A tyrosine on a helix of the target, a bacterial GIY-YIG domain-containing protein, sat at the centre of this site, with a tryptophan one turn away and several lysines around them. The binder was a helical miniprotein of 90 residues. Nothing here was measured: every structure and outcome came from computational prediction.

Target sequence: MEYFVYYIYSKKLDKFYIGKTNDLRRRLKEHNNGEEKYTQKGAPWLLIGYIEYKNNNEATKSELKLKKAKNPKYVNWYIKTYGKNTI

Starting binder: DNKLERMIRASKRARRIARKILRILKGNDEADAQEAKKLLRALVGLLNVMIDFLENISEDEVDEEDSQTLIGIIAEDMAPIIRKIIRVIQ

At the start, binder helices 2 and 3 covered the target's Tyr74 and Trp77, with salt bridges to its Lys65 and Lys73. Each mutant was built on, and compared with, the best design so far, called the reference.

## Mutant 1: position 53

Histidine went in place of Phe53, a helix 2 residue that only grazed the target's Asn71. The result was a predicted loss. The binder could no longer be placed reliably, perhaps because phenylalanine had supported the packing of its own helices.

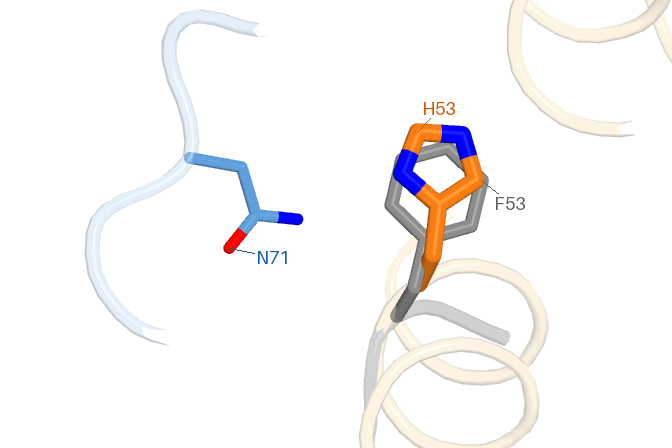
Histidine (orange) in place of Phe53 (gray), with the target's Asn71 in blue. These views use one predicted model apiece and draw its polar contacts as dashes; some don't hold up in repeat predictions, and the text doesn't count them.

## Mutant 2: positions 49 and 81

This mutant had methionine in place of Val49, which lay against the target's Lys73, Tyr74 and Trp77, and phenylalanine in place of Ile81, which met Trp77 from helix 3. A predicted gain made it the reference.

Met49 kept the same partners, while Phe81 reached beyond Trp77 to the target's Thr81 and Tyr82, a patch that plausibly suited an aromatic ring. Helix 3 also picked up the target's Lys68, Ala69 and Lys70, though binder Glu76 lost its salt bridge to Lys65. This comparison alone could not separate the edits.

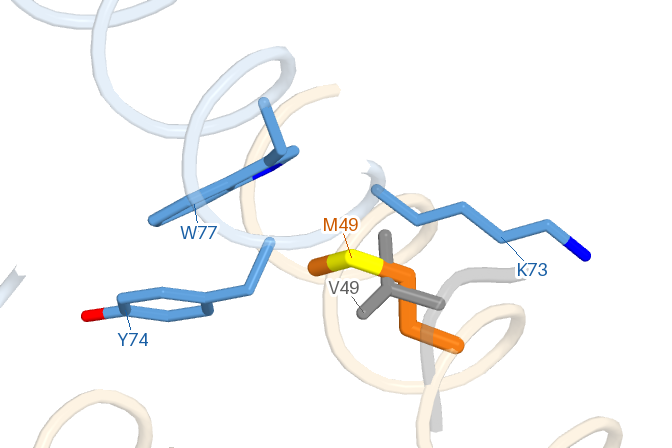
Methionine in place of Val49, beside the target's Lys73, Tyr74 and Trp77.

## Mutant 3: position 52

Serine went in place of Asp52, the helix 2 salt-bridge partner of the target's Lys73. A loss was predicted. No dependable binding arrangement emerged, probably because neutral serine could not replace the charge pairing.

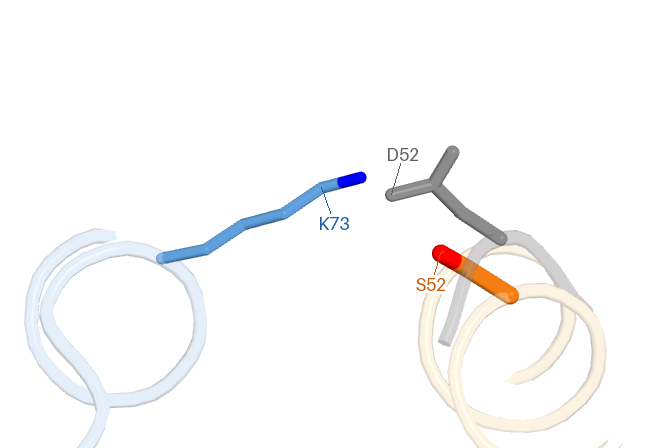
Serine in place of Asp52, near the target's Lys73.

## Mutant 4: positions 70, 77 and 81

Helix 3 took proline in place of Leu70, asparagine in place of Asp77 and proline in place of Phe81. On the target, the leucine had touched Ala69, Asn71 and Tyr74, the aspartate Lys65 and Tyr74, and the phenylalanine Trp77, Thr81 and Tyr82. The predicted loss was large, and the complex became uncertain. Prolines likely disrupted the helix, though the missing charge may also have mattered.

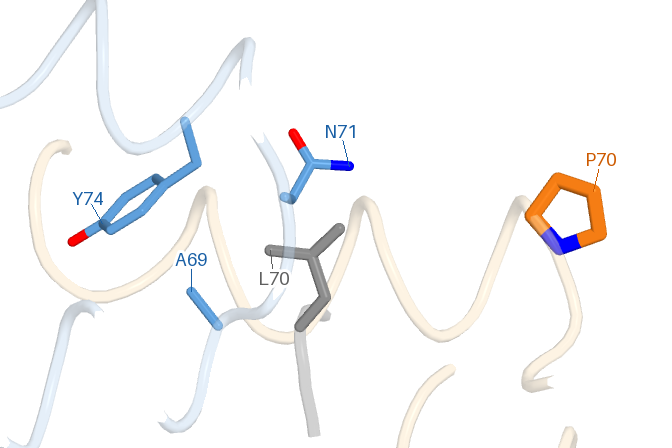
Proline in place of Leu70, overlaid on the reference pose with the target's Ala69, Asn71 and Tyr74.

## Mutant 5: position 52

Alanine in place of Asp52 again changed the partner of the target's Lys73. It brought a large predicted loss, with no reliable placement. Alanine offers neither charge nor a side-chain hydrogen bond, which may explain why it cost more than serine.

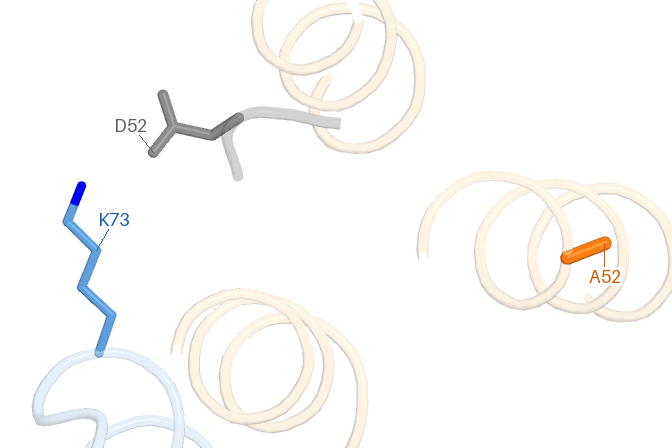
Alanine in place of Asp52, overlaid on the reference pose with the target's Lys73.

## Mutant 6: positions 73 and 81

Phenylalanine went in place of Ile73, nestled among the target's Lys65, Lys68, Ala69 and Tyr74, and isoleucine in place of Phe81, which covered its Trp77, Thr81 and Tyr82. Together they gave a large predicted loss and an uncertain complex. Crowding at binder position 73 and shorter reach at 81 were both plausible causes.

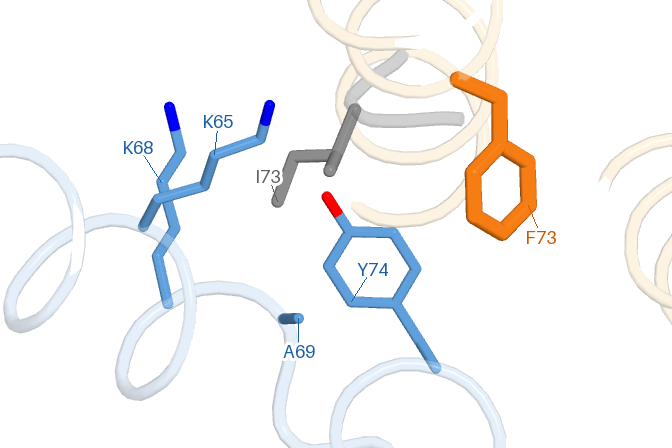
Phenylalanine in place of Ile73, among the target's Lys65, Lys68, Ala69 and Tyr74.

## Mutant 7: position 49

Valine returned in place of Met49, which touched the target's Lys73, Tyr74 and Trp77. This was a predicted gain and was carried forward. Val49 gave up Trp77, but binder Asp52 now rested against Lys73, so the compact side chain may have left more room for that pair. The new reference differed from the start only by Phe81, which isolated that edit as favorable.

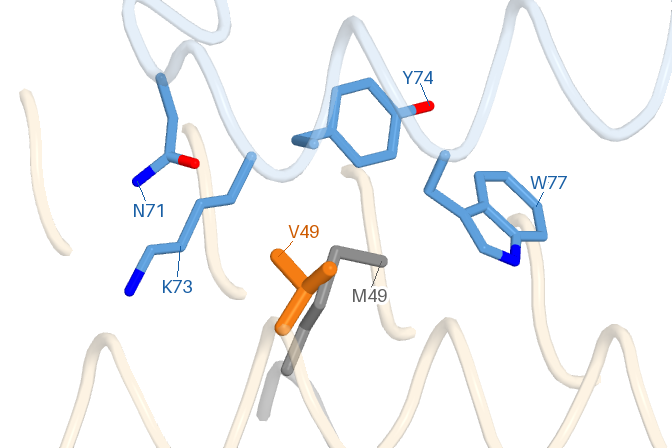
Valine in place of Met49, with the target's Asn71, Lys73, Tyr74 and Trp77.

## Mutant 8: position 45

Phenylalanine went in place of Gly45, which just brushed the target's Trp77 from helix 2. A large predicted loss followed. The ring reached the target's Lys73, Tyr74 and Trp77, but the binder shifted, losing the backbone hydrogen bond from its Ala42 to Trp77 and the packing of its Val49 and Asp52 against Lys73. Glycine had probably allowed a close approach.

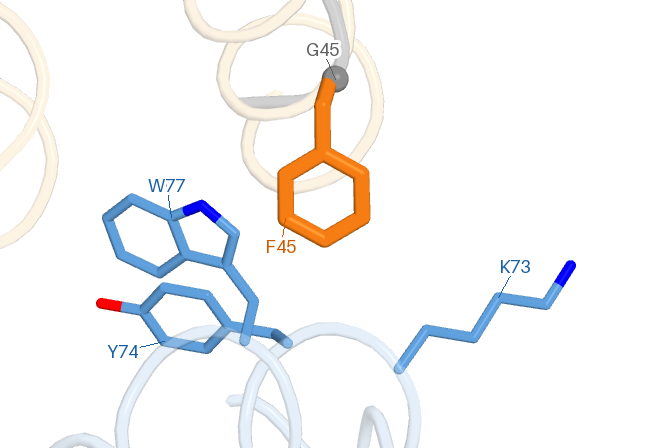
Phenylalanine in place of Gly45, with the target's Lys73, Tyr74 and Trp77 and the old binder overlaid on the new pose.

## Mutant 9: position 42

Leucine went in place of Ala42, whose backbone in helix 2 hydrogen-bonded to the target's Trp77. With a predicted gain, this became the reference. Leu42 kept the bond and reached the target's Thr81, which apparently outweighed binder Phe81 losing touch with Tyr82.

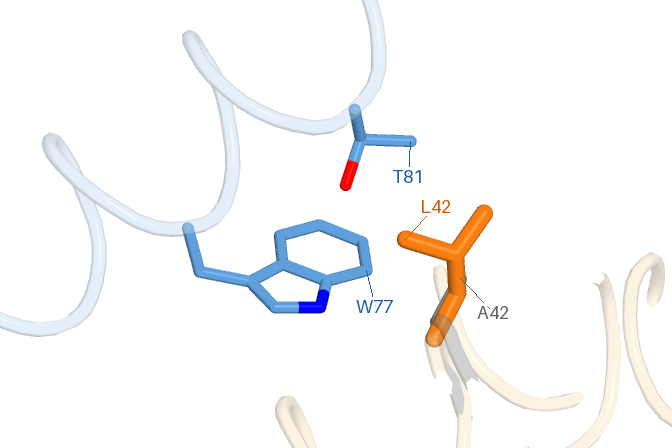
Leucine in place of Ala42, beside the target's Trp77 and Thr81.

## Mutant 10: positions 52 and 66

Glutamate in place of Asp52 came with tryptophan in place of Asp66 on helix 3. The aspartates had paired with the target's Lys73 and Lys70, respectively. The prediction was a large loss. Glu52 kept its salt bridge, whereas Trp66 found no lasting partner. That pointed to the broken Lys70 pairing, although neither edit was tested alone.

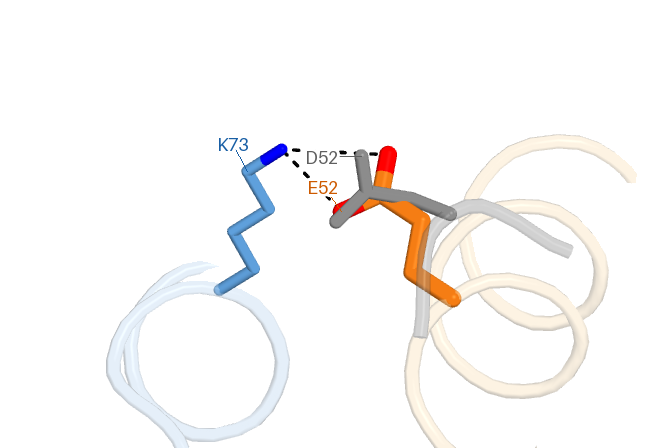
Glutamate in place of Asp52, next to the target's Lys73.

## Mutant 11: position 58

Methionine went in place of Ser58, a helix 2 residue without a stable target contact. It produced a predicted loss. Met58 also stayed clear of the target, and binder Asp66 lost its packing against Lys70, so any effect was presumably indirect.

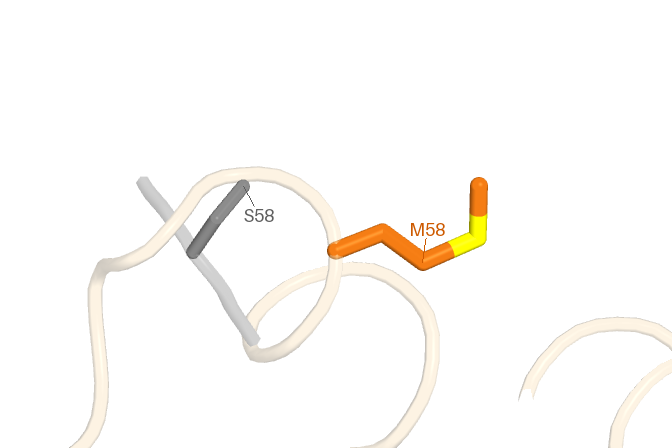
Methionine in place of Ser58, with the old binder overlaid on the new pose.

## Mutant 12: positions 52 and 55

Serine in place of Asp52, partner of the target's Lys73, was combined with arginine in place of Glu55, which lay off the interface on helix 2. The pair gave a large predicted loss. Ser52 hydrogen-bonded to Lys73, and Arg55 engaged nothing on the target. Both edits made the binder more positive, probably a poor match for a lysine-rich site.

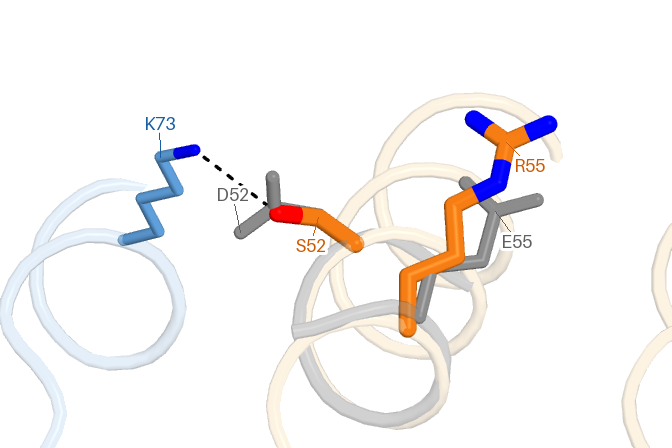
Serine in place of Asp52 and arginine in place of Glu55, with the target's Lys73.

## Mutant 13: position 5

Glutamine went in place of Glu5, outside the interface on helix 1. The prediction was essentially unchanged, and the reference stayed. Gln5 likewise had no consistent target partner.

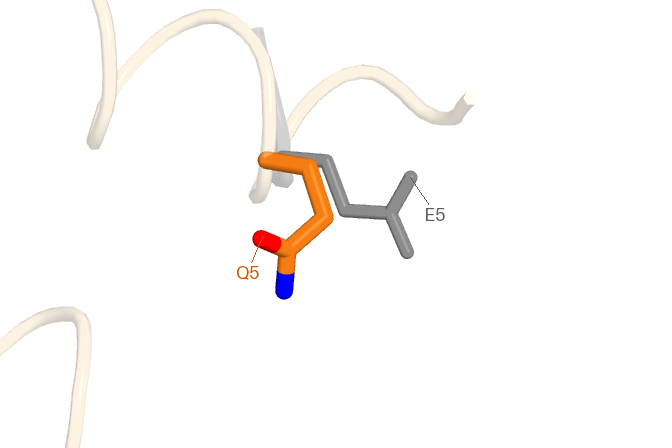
Glutamine in place of Glu5.

## Mutant 14: position 46

Methionine went in place of Leu46, which lay against the target's Tyr74 and Trp77 from helix 2. The outcome was a large predicted loss. Met46 touched the same residues, so the contacts did not explain it; branched leucine may simply have fitted the rings better.

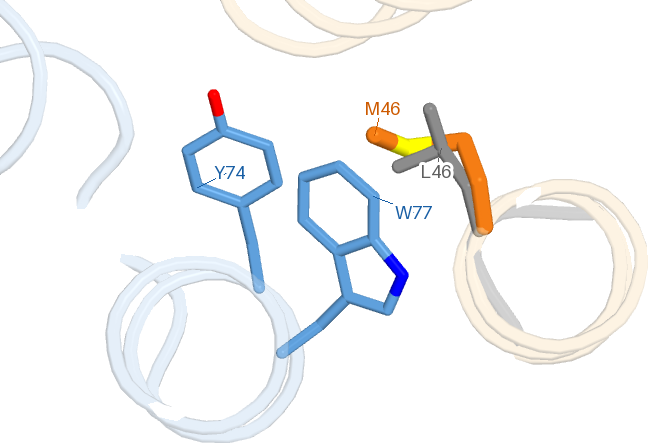
Methionine in place of Leu46, against the target's Tyr74 and Trp77.

## Mutant 15: position 77

Methionine went in place of Asp77, which formed a salt bridge with the target's Lys65 and a hydrogen bond with its Tyr74. A large loss was predicted, leaving the binder's position unresolved. The likely cause was that methionine could replace neither polar interaction.

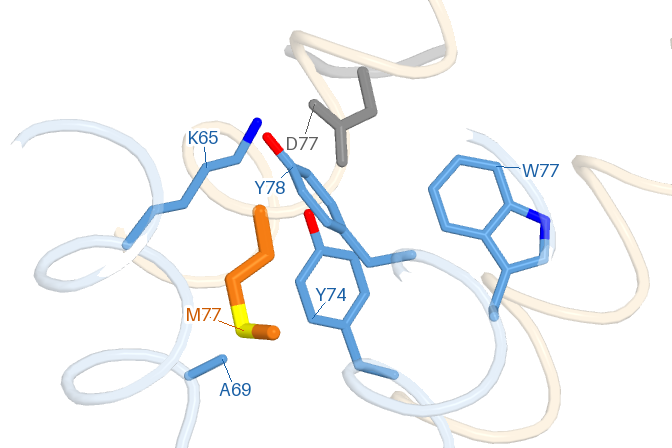
Methionine in place of Asp77, overlaid on the reference pose near the target's Lys65, Tyr74 and Trp77.

## Mutant 16: positions 14, 42 and 59

The edits were aspartate in place of Ala14 on helix 1, with alanine in place of Leu42 and arginine in place of Glu59 on helix 2. Only Leu42 had steadily touched the target, at Trp77 and Thr81. A predicted gain carried all three forward.

Ala42 kept the backbone hydrogen bond but lost Thr81, and binder Phe81 regained the target's Tyr82. Since leucine had earlier beaten alanine, Asp14 or Arg59 may have contributed, but both stayed off the interface and the contacts left the gain unexplained.

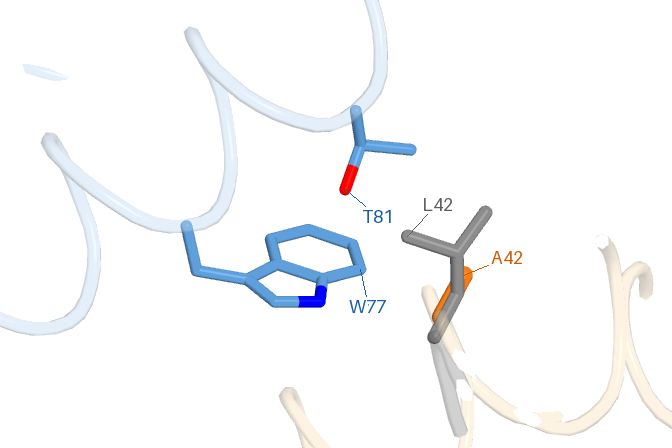
Alanine in place of Leu42, with the target's Trp77 and Thr81.

## Mutant 17: positions 45, 52 and 73

Leucine went in place of Gly45, tryptophan in place of Asp52 and tyrosine in place of Ile73. On the target, the glycine had skimmed Trp77, the aspartate had paired with Lys73, and the isoleucine had touched Lys65, Lys68, Ala69 and Tyr74. This ended in a large predicted loss. Leu45 reached the target's Lys80 and binder Tyr73 kept the old partners, but Trp52 leaned on Lys73 without a salt bridge. Lost charge and added bulk could both have contributed.

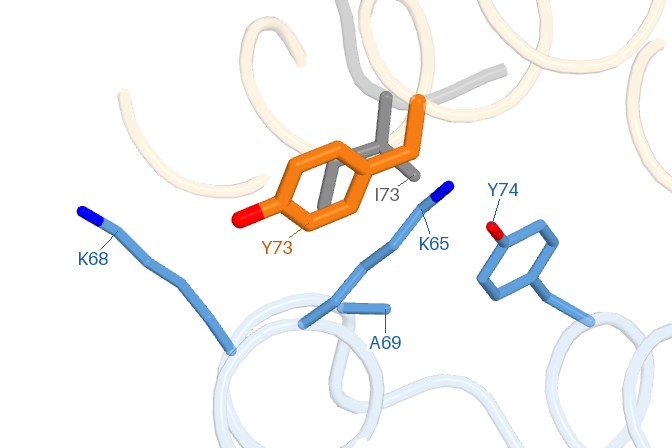
Tyrosine in place of Ile73, among the target's Lys65, Lys68, Ala69 and Tyr74.

## The resulting design

Mutant 16 was the best overall, a large predicted gain over the start with a confidently modelled interface. It carried aspartate in place of Ala14, arginine in place of Glu59 and phenylalanine in place of Ile81.

Final binder: DNKLERMIRASKRDRRIARKILRILKGNDEADAQEAKKLLRALVGLLNVMIDFLENISRDEVDEEDSQTLIGIIAEDMAPFIRKIIRVIQ

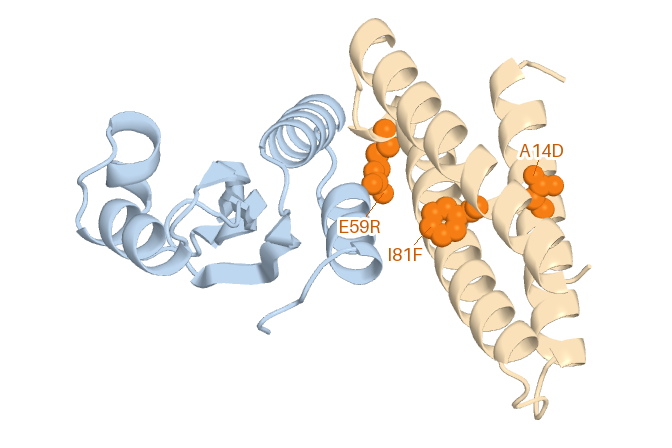
The final complex, with the target pale blue, the binder pale orange and side chains that differ from the start as orange spheres.

The predictions favored aliphatic side chains around the target's Tyr74, supplied by binder Leu46, Val49, Leu70, Ile73 and Ile74, and an aromatic ring at binder position 81 against the target's Trp77 and Tyr82. Beside Trp77, they favored glycine at binder position 45 and a backbone hydrogen bond from position 42, which either alanine or leucine provided. Around this core they favored acids, with binder Asp52, Asp66 and Asp77 meeting the target's Lys73, Lys70 and Lys65, respectively.

They disfavored removing those charges, adding bulk at binder position 45, and methionine at 46 or 49. The evidence for keeping Asp66, and against aromatics at binder position 73 or prolines in helix 3, came only from combined edits.